A nanobody against the WAPL domain-containing protein of Filarioidea: mutations at the modelled interface

The most distinctive residue of this site is an aspartate, the only acidic side chain on a surface made mostly of helices and rich in nonpolar and small residues. The target is the WAPL domain-containing protein from Filarioidea, possibly a single domain of it; WAPL proteins are best known for helping to release cohesin from chromosomes. Every structure here is a computed model, and every gain, loss or absence of change is likewise a calculated estimate, not a measurement.

Target sequence: MIGTTDIANIWFVALFCLTQILREDALGSQSLALEFLRTGMLRYVLESIADVNLSGSEINDIRSLDHCNVVLTLFIRLGLTSCGWNGLHDVNALQVLGSIPMWTNPPKDLFLASSFDLKARSVPSLYMNYVANIVYLCIALCSNSHWKRVSMQVLGLLSCSADVLNHLMRTNKRNSFLVKCGILVAHIYHFDTSARPIIEKSSCLNALRKLSGKMSSSPPAPSKAAFNTPRHLFSNSPRS

The binder is a nanobody, numbered sequentially along its chain.

Starting binder sequence: EVQLVESGGGLVQAGGSLRLSCVASGIDVRYNILAWYRQPPGNERDWVATILWSKTLYADSVKGRFTVSRDNAKNTLYLQMNSLEPEDTATYYCWDGINRIWGQGTLVTVSS

Here is the predicted structure of the unmutated complex.
Amino acid sequence: MIGTTDIANIWFVALFCLTQILREDALGSQSLALEFLRTGMLRYVLESIADVNLSGSEINDIRSLDHCNVVLTLFIRLGLTSCGWNGLHDVNALQVLGSIPMWTNPPKDLFLASSFDLKARSVPSLYMNYVANIVYLCIALCSNSHWKRVSMQVLGLLSCSADVLNHLMRTNKRNSFLVKCGILVAHIYHFDTSARPIIEKSSCLNALRKLSGKMSSSPPAPSKAAFNTPRHLFSNSPRS
Amino acid sequence: EVQLVESGGGLVQAGGSLRLSCVASGIDVRYNILAWYRQPPGNERDWVATILWSKTLYADSVKGRFTVSRDNAKNTLYLQMNSLEPEDTATYYCWDGINRIWGQGTLVTVSS
């Protein structure tokens, strides 16, 4: 019989293969995203990370972060497609992600670092990949014409990670995903007037918005071209 | 099918307190982004406070005097208003930020 560890390894490999296949599909007909959604597996995949938390065991925490980061890579690929966007919206993906214990309970030693090597296999470094993937998912969902349906959930997600985002802004202002996050917040601020009081009264969100002020007089809309896909799960190349 | 029903408004003397309730149906207040707005007579609707899952945000004019909270068992959002001033006179609205749904409002009148 296949044990729990064997099932988890098969699950991880299957998700990784799917993310690679969907990378190519996002440039074409999106037929593979449709086939995945027809399986009904999306809700099951989301539930597989819904209760993840850091245990204090480095080996187990690295495994949990690897799993979450593969799932988020899948969600980013799906979110760039119309059918995947609708699927993610239908399962309330952003609300579930915002309630994940690991999202709201970052590793404390993350705050001792002033820089991060995203290639490192440490809990703080993999957690920063987790933060980056949440941000990239938010950007992907907001590149869709229906982005106002998710703008409040995006602000909620970012607010849950305010301590981490504030720390990163103090120590690594020029990080490319922070700049992209700032452009996203500025876009929401400019085009969703109901979001303005929330952004203005959150020191974190307002600071993120200010990062985009150096880039243009009008925030650009998120686009698929801005997602030069990082190979962060298996890549040795640093990304900023 | 999402509905928000405000209650608890009324007449109160300056310096007094009042607690507004917003009973929600069709959503779960634990996992929603909810806000209070107010519309003074003859004016535009103004933002008062937001509960962003676990975080709360307040307009400067009410900070320290008003507290937003929720009761998950009753699926209800609250606005506790203390140290009320005549300038707080308005119709108060509950707002669901995810579904973009307004309640009907409840009138608060603060007399001097």

In the starting model, binder Arg100, in CDR3, forms a salt bridge with the target's Asp192 and hydrogen bonds to Ser151, Ser194 and the backbone of Lys148. Binder Trp53, in CDR2, covers target residues from Gln95 to Cys160, while Ile33 of CDR1 and Trp95 of CDR3 pack on Met152. Leu52 and Leu57 of CDR2 lie on Ile198, and framework Asp60 pairs with Lys201. This binder is the first parent sequence.

1. The first mutant carries L52Y/K55Y, both in CDR2. Once these mutations are made, the predicted interaction with the target is severely undermined, and the parent sequence stands. Leu52 packs on the target's Gly156 and Ile198, and Lys55 on Ser159; the model settles on no reliable placement for either tyrosine. Two bulky rings may be too large for this closely packed surface, though the pair cannot be separated.

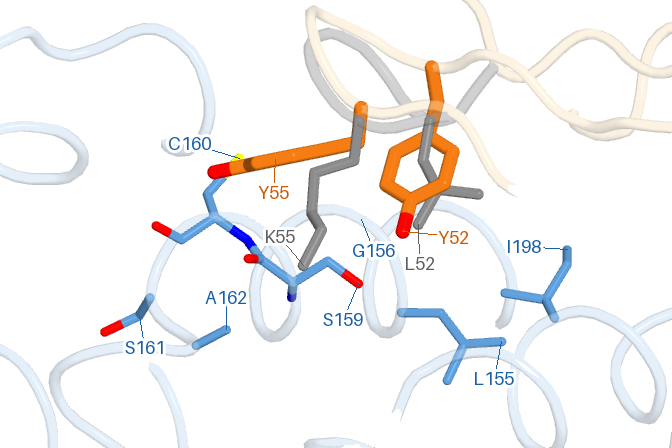
L52Y and K55Y near target residues Leu155, Gly156, Ser159 and Ile198, with the old side chain gray, the new one orange and the target blue. In every panel, a dashed line is a polar contact in that particular model; only those that persist from model to model count as bonds in the text.

2. The second mutant carries Y31F/I33L in CDR1. From what the model says, the pair likely diminishes binding by a wide margin, so neither mutation is kept. In the parent, Tyr31 only grazes the target's Gln95, and Ile33 packs on Met152. No trustworthy pose replaces these contacts. The changes are small, a lost hydroxyl and a shifted branch, and the contacts do not show which one matters.

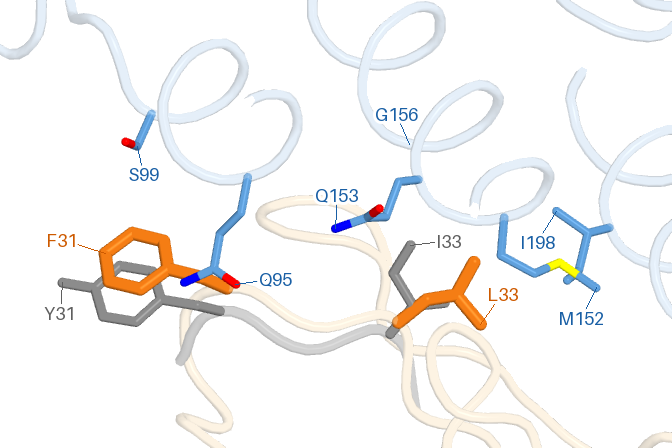
Y31F and I33L near target residues Gln95, Ser99, Met152 and Ile198.

3. The third mutant joins L57M in CDR2 to I98Y in CDR3. Following L57M/I98Y, this binder is predicted to bind the target far less tightly, and the parent sequence is retained. Leu57 sits on the target's Ile198 and Ser202, and Ile98 on Gln95 and Gln153. The new contacts cannot be read with confidence; the much larger tyrosine may crowd its surroundings, but methionine could also contribute.

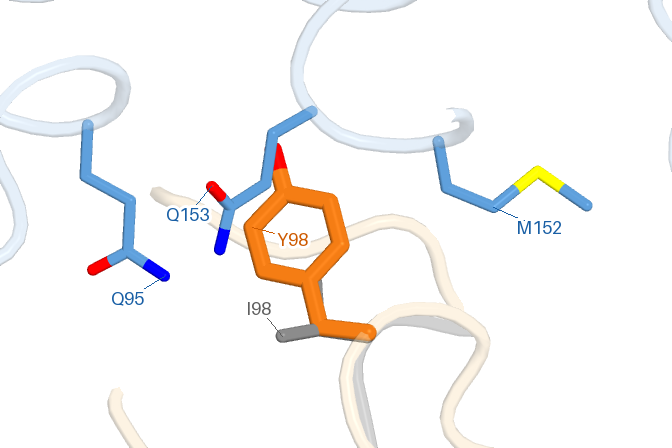
I98Y near target residues Gln95, Met152 and Gln153.

4. The fourth mutant carries I33L/R100T. Binding of the binder after I33L/R100T is predicted to be worse than that of the parent sequence, which remains in place. The whole pose changes: Leu33 now packs on the target's Ile139 and Ile183, and Thr100 meets Lys180. Arg100 previously held Asp192, Ser151, Ser194 and the Lys148 backbone. Threonine has no charge to offer Asp192, a plausible reason for the lost placement, although I33L may share in it.

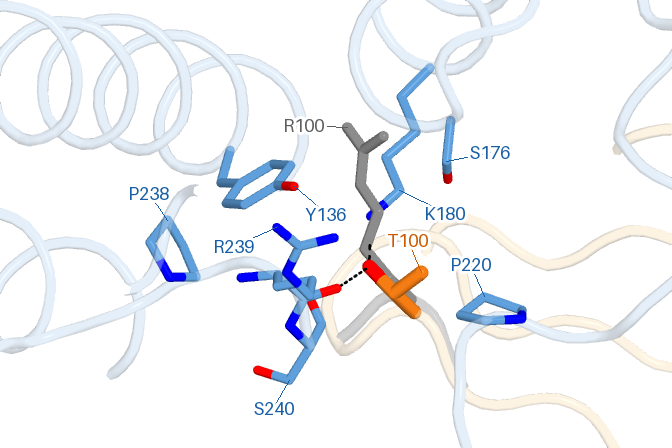
R100T, with the old binder laid onto the new pose, near target residues Tyr136, Ser176, Lys180 and Arg239.

5. The fifth mutant carries L52D/L57S in CDR2. So, the L52D/L57S variant versus the parent sequence: the variant is predicted to bind much more weakly, and it is set aside. Both leucines pack on the target's Ile198, with Leu52 also on Gly156 and Leu57 on Ser202. The model finds no dependable position for the replacements. An acid and a small polar group probably suit a nonpolar isoleucine poorly.

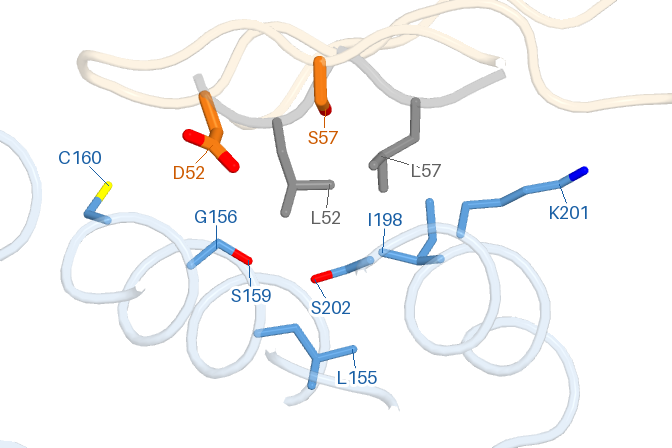
L52D and L57S near target residues Leu155, Gly156, Ile198 and Lys201.

6. The sixth mutant carries I33V alone. The I33V variant's predicted affinity probably rises above that of the parent sequence, and the mutation is carried forward. Val33 still packs on the target's Met152. Elsewhere, Leu52 gains Leu155 while Ile98 loses Gln95. Valine is slightly smaller than isoleucine, so it may relieve crowding while keeping the nonpolar contact.

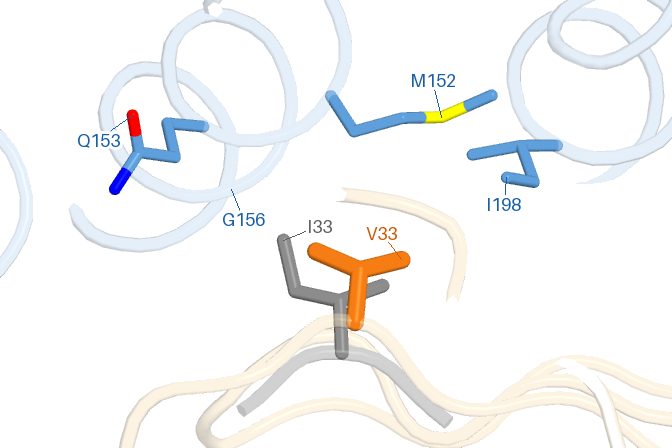
I33V near target residues Met152, Gln153, Gly156 and Ile198.

7. The seventh mutant, built on Val33, carries L57Y/R100Y. Once these mutations are made, the modelled interaction with the target is badly undermined, and the parent sequence is unchanged. Leu57 packs on the target's Ile198, Lys201 and Ser202; Arg100 bridges to Asp192 and hydrogen-bonds to Ser151 and the Lys148 backbone. Neither tyrosine receives a confident pose. Tyrosine lacks the positive charge that answers Asp192, a likely part of the loss, though L57Y is not excluded.

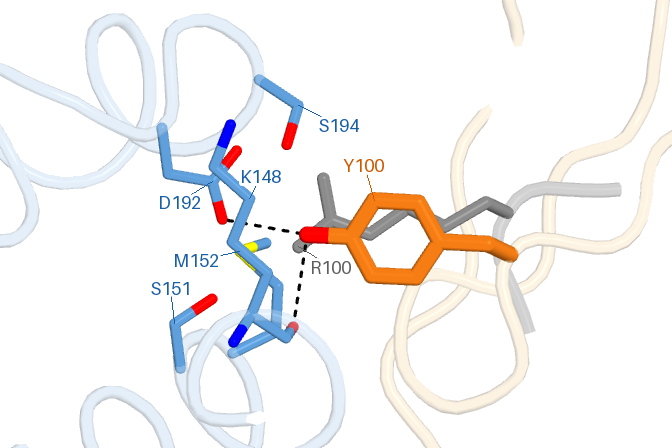
R100Y near target residues Lys148, Ser151, Met152, Asp192 and Ser194.

8. The eighth mutant carries R100H alone. From what the model says, R100H likely diminishes binding greatly, and arginine stays. The parent contacts are again the salt bridge to the target's Asp192 and the hydrogen bonds to Ser151 and the Lys148 backbone, with nothing dependable modelled in their place. Here the loss belongs to position 100 alone. Histidine is shorter than arginine and mostly uncharged at neutral pH, so it probably cannot do the same work.

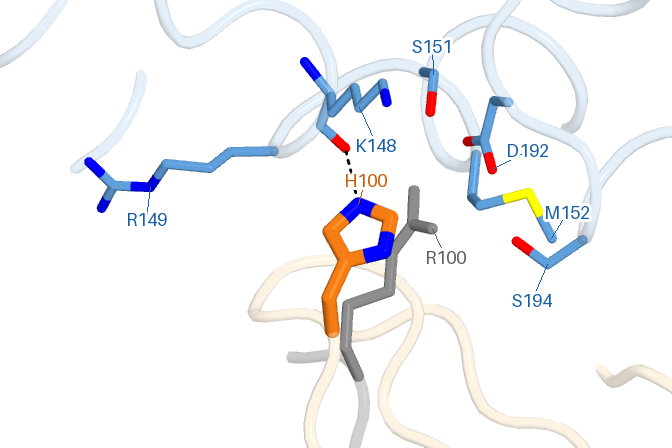
R100H near target residues Lys148, Ser151, Asp192 and Ser194.

9. The ninth mutant carries S54L/Y58F in CDR2. Following S54L/Y58F, this binder is predicted to bind the target less tightly, and neither mutation is adopted. Ser54 has only a marginal contact with the target's Cys160, whereas Leu54 packs on it properly; residue 58 stays at the edge of Lys201 throughout. The contacts therefore do not explain the loss, and an added contact is evidently no guarantee of a predicted gain.

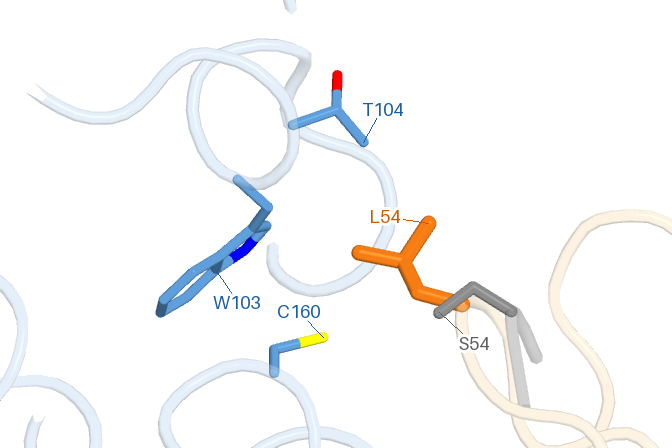
S54L near target residues Trp103, Thr104 and Cys160.

10. The tenth mutant carries Y31L/N32S in CDR1. Binding of the binder after Y31L/N32S is predicted to be worse than that of the parent sequence, which is kept. Tyr31 packs on the target's Gln95 and Ser99; Leu31 keeps only Gln95. Residue 32 has no lasting contact before or after. The backbone of Arg30 gains a hydrogen bond to Gln95, but Trp53 loses Gly98. Leucine's smaller surface may account for some of the loss.

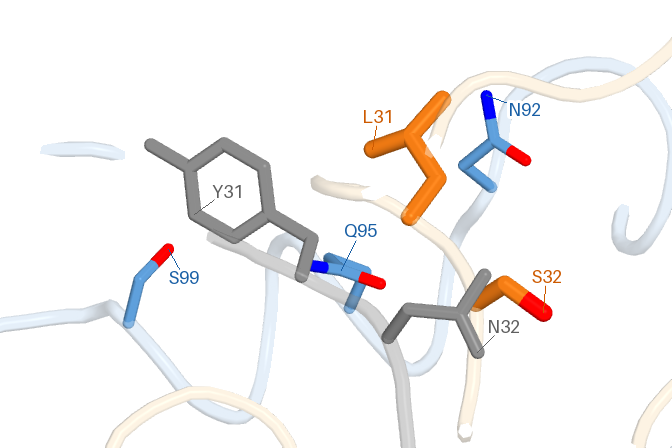
Y31L and N32S near target residues Asn92, Gln95 and Ser99.

11. The eleventh mutant joins Y31D in CDR1 to G97L in CDR3. So, the Y31D/G97L variant versus the parent sequence: the variant is predicted to bind far more weakly, and it goes no further. Tyr31 packs on the target's Gln95 and Ser99, and Gly97 just brushes Met152. The model commits to no pose for either replacement. Aspartate gives up the aromatic ring and leucine adds bulk where there was none; either could be harmful.

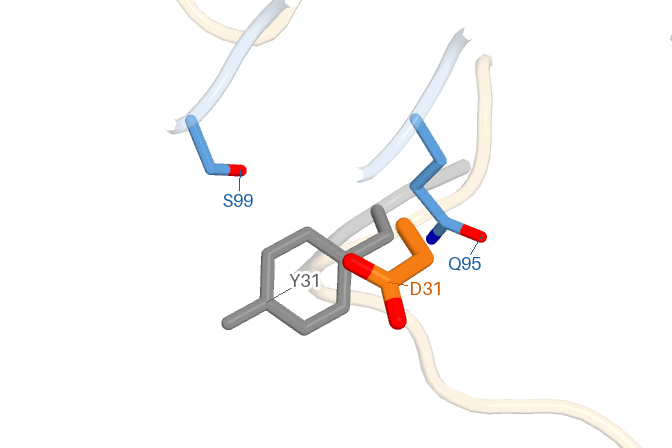
Y31D, laid onto the earlier design's pose, near target residues Gln95 and Ser99.

12. The twelfth mutant carries G97S/I98T in CDR3. The G97S/I98T variant's predicted affinity probably rises above that of the parent sequence, and both mutations are carried forward. Ser97 now packs on the target's Met152. Ile98 gives up Gln153, and Thr98 instead packs on Arg149 and hydrogen-bonds to its backbone. Tyr31 gains Asn92, Trp47 gains Ile198, and Trp53 trades Gly98 for Leu94, while Leu52 loses Leu155 and Leu57 loses Lys201. Threonine's hydroxyl probably helps, but the pair shares the credit.

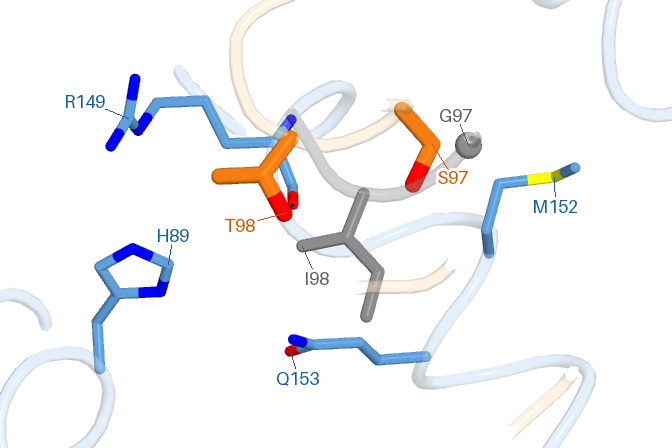
G97S and I98T near target residues His89, Arg149, Met152 and Gln153.

13. The thirteenth mutant joins L57V in CDR2 to W95S in CDR3. Once these mutations are made, the predicted interaction with the target is heavily undermined, and the parent sequence holds. Leu57 packs on the target's Ile198, and Trp95 on Met152 and Ser194. Neither new side chain is placed with confidence. Replacing tryptophan with serine removes a large aromatic surface, a probable cost, though L57V may add to it.

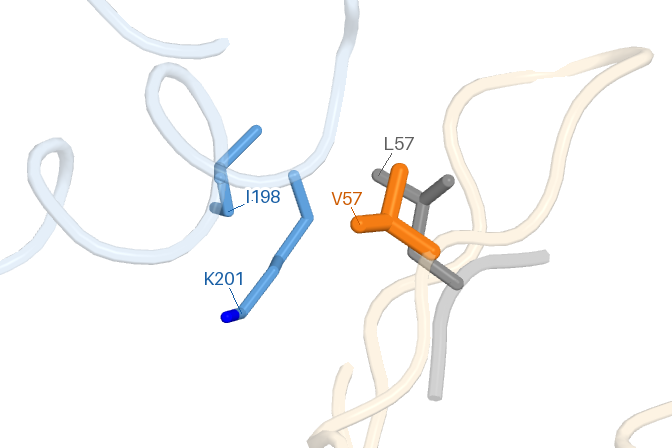
L57V near target residues Ile198 and Lys201.

14. The fourteenth mutant carries V33M/R100W. From what the model says, the pair likely diminishes binding by a large margin, and it is not kept. Val33 packs on the target's Met152 and Gln153; Arg100 holds Asp192, Ser151, Ser194 and Lys148. The replacements have no reliable pose. Tryptophan is large but uncharged, so it probably cannot satisfy Asp192; the effect of V33M remains unresolved.

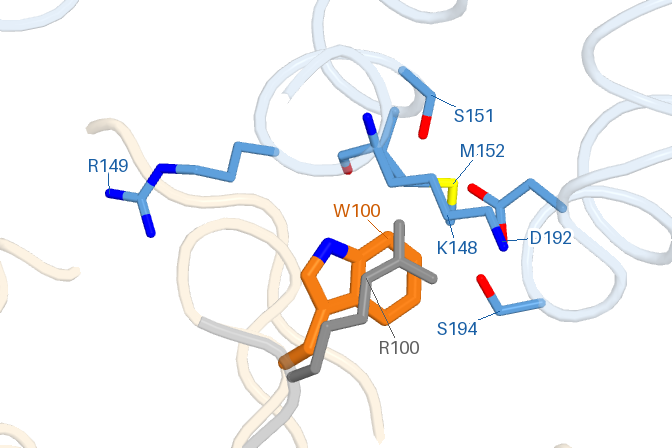
R100W, laid onto the earlier design's pose, near target residues Lys148, Ser151, Asp192 and Ser194.

15. The fifteenth mutant joins V29L in CDR1 to W53F in CDR2. Following V29L/W53F, this binder is predicted to bind the target more tightly, and both mutations are carried forward. Residue 29 has no steady contact in either model. Trp53 packs on the target's Leu94, Gln95, Gln153 and Gly156; Phe53 keeps all four and adds Gly98, Leu157 and Cys160, while Leu52 regains Leu155. The smaller ring may fit more closely, although V29L is not ruled out as a contributor.

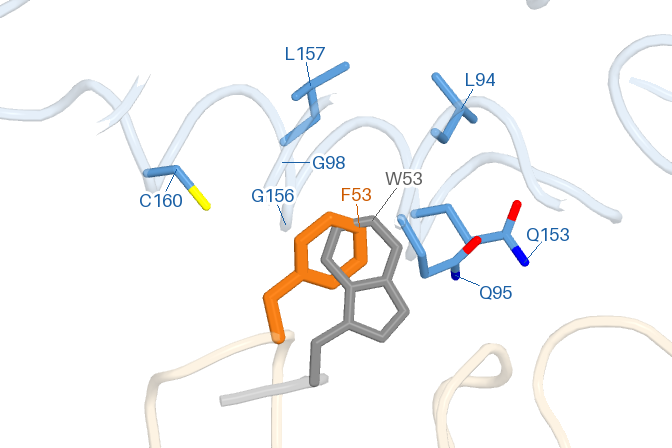
W53F near target residues Leu94, Gln95, Gly98, Gln153, Leu157 and Cys160.

The overall best is this last mutant, which carries V29L, I33V, W53F, G97S and I98T and is predicted to bind far better than the starting binder.

Final binder sequence: EVQLVESGGGLVQAGGSLRLSCVASGIDLRYNVLAWYRQPPGNERDWVATILFSKTLYADSVKGRFTVSRDNAKNTLYLQMNSLEPEDTATYYCWDSTNRIWGQGTLVTVSS

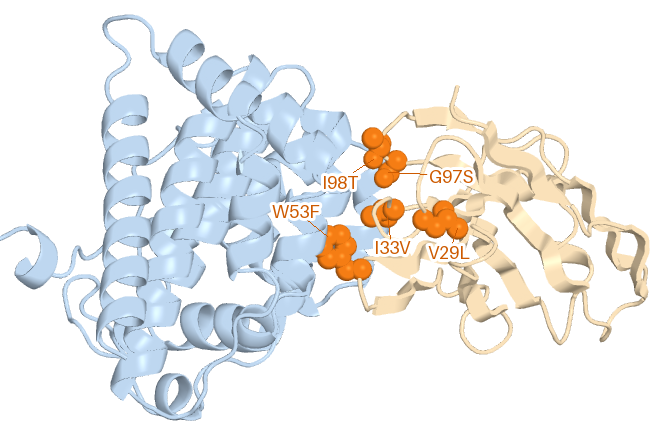
The whole final complex, with the target pale blue, the binder pale orange and the side chains that differ from the start shown as orange spheres.

What this target wants from a binder, as far as the predictions show, is first an arginine at position 100, facing Asp192, Ser151, Ser194 and Lys148. Histidine fails there alone, and threonine, tyrosine and tryptophan fail in company. Position 33, against Met152, favors a compact, branched nonpolar side chain: valine improves on isoleucine by itself, whereas mutants with leucine or methionine do worse.

At position 53, the predictions favor an aromatic ring over the groove from Leu94 to Cys160, with phenylalanine preferred to tryptophan, subject to the accompanying V29L. Positions 52 and 57 appear to need leucine near Ile198, since every mutant altering them is predicted to be worse, but no change there is tested alone. The same caution covers Tyr31 beside Gln95 and Trp95 on Met152.

In CDR3, small polar residues at 97 and 98 are favored as a pair, with Thr98 reaching the Arg149 backbone; mutants with leucine at 97 or tyrosine at 98 fare badly. Asp60, paired with Lys201, is never varied, so keeping it is merely prudent. What the predictions advise against is removing the charge at 100, placing acid or extra bulk in the CDR2 contacts with Ile198, and counting a new contact, such as Leu54 on Cys160, as a gain in itself.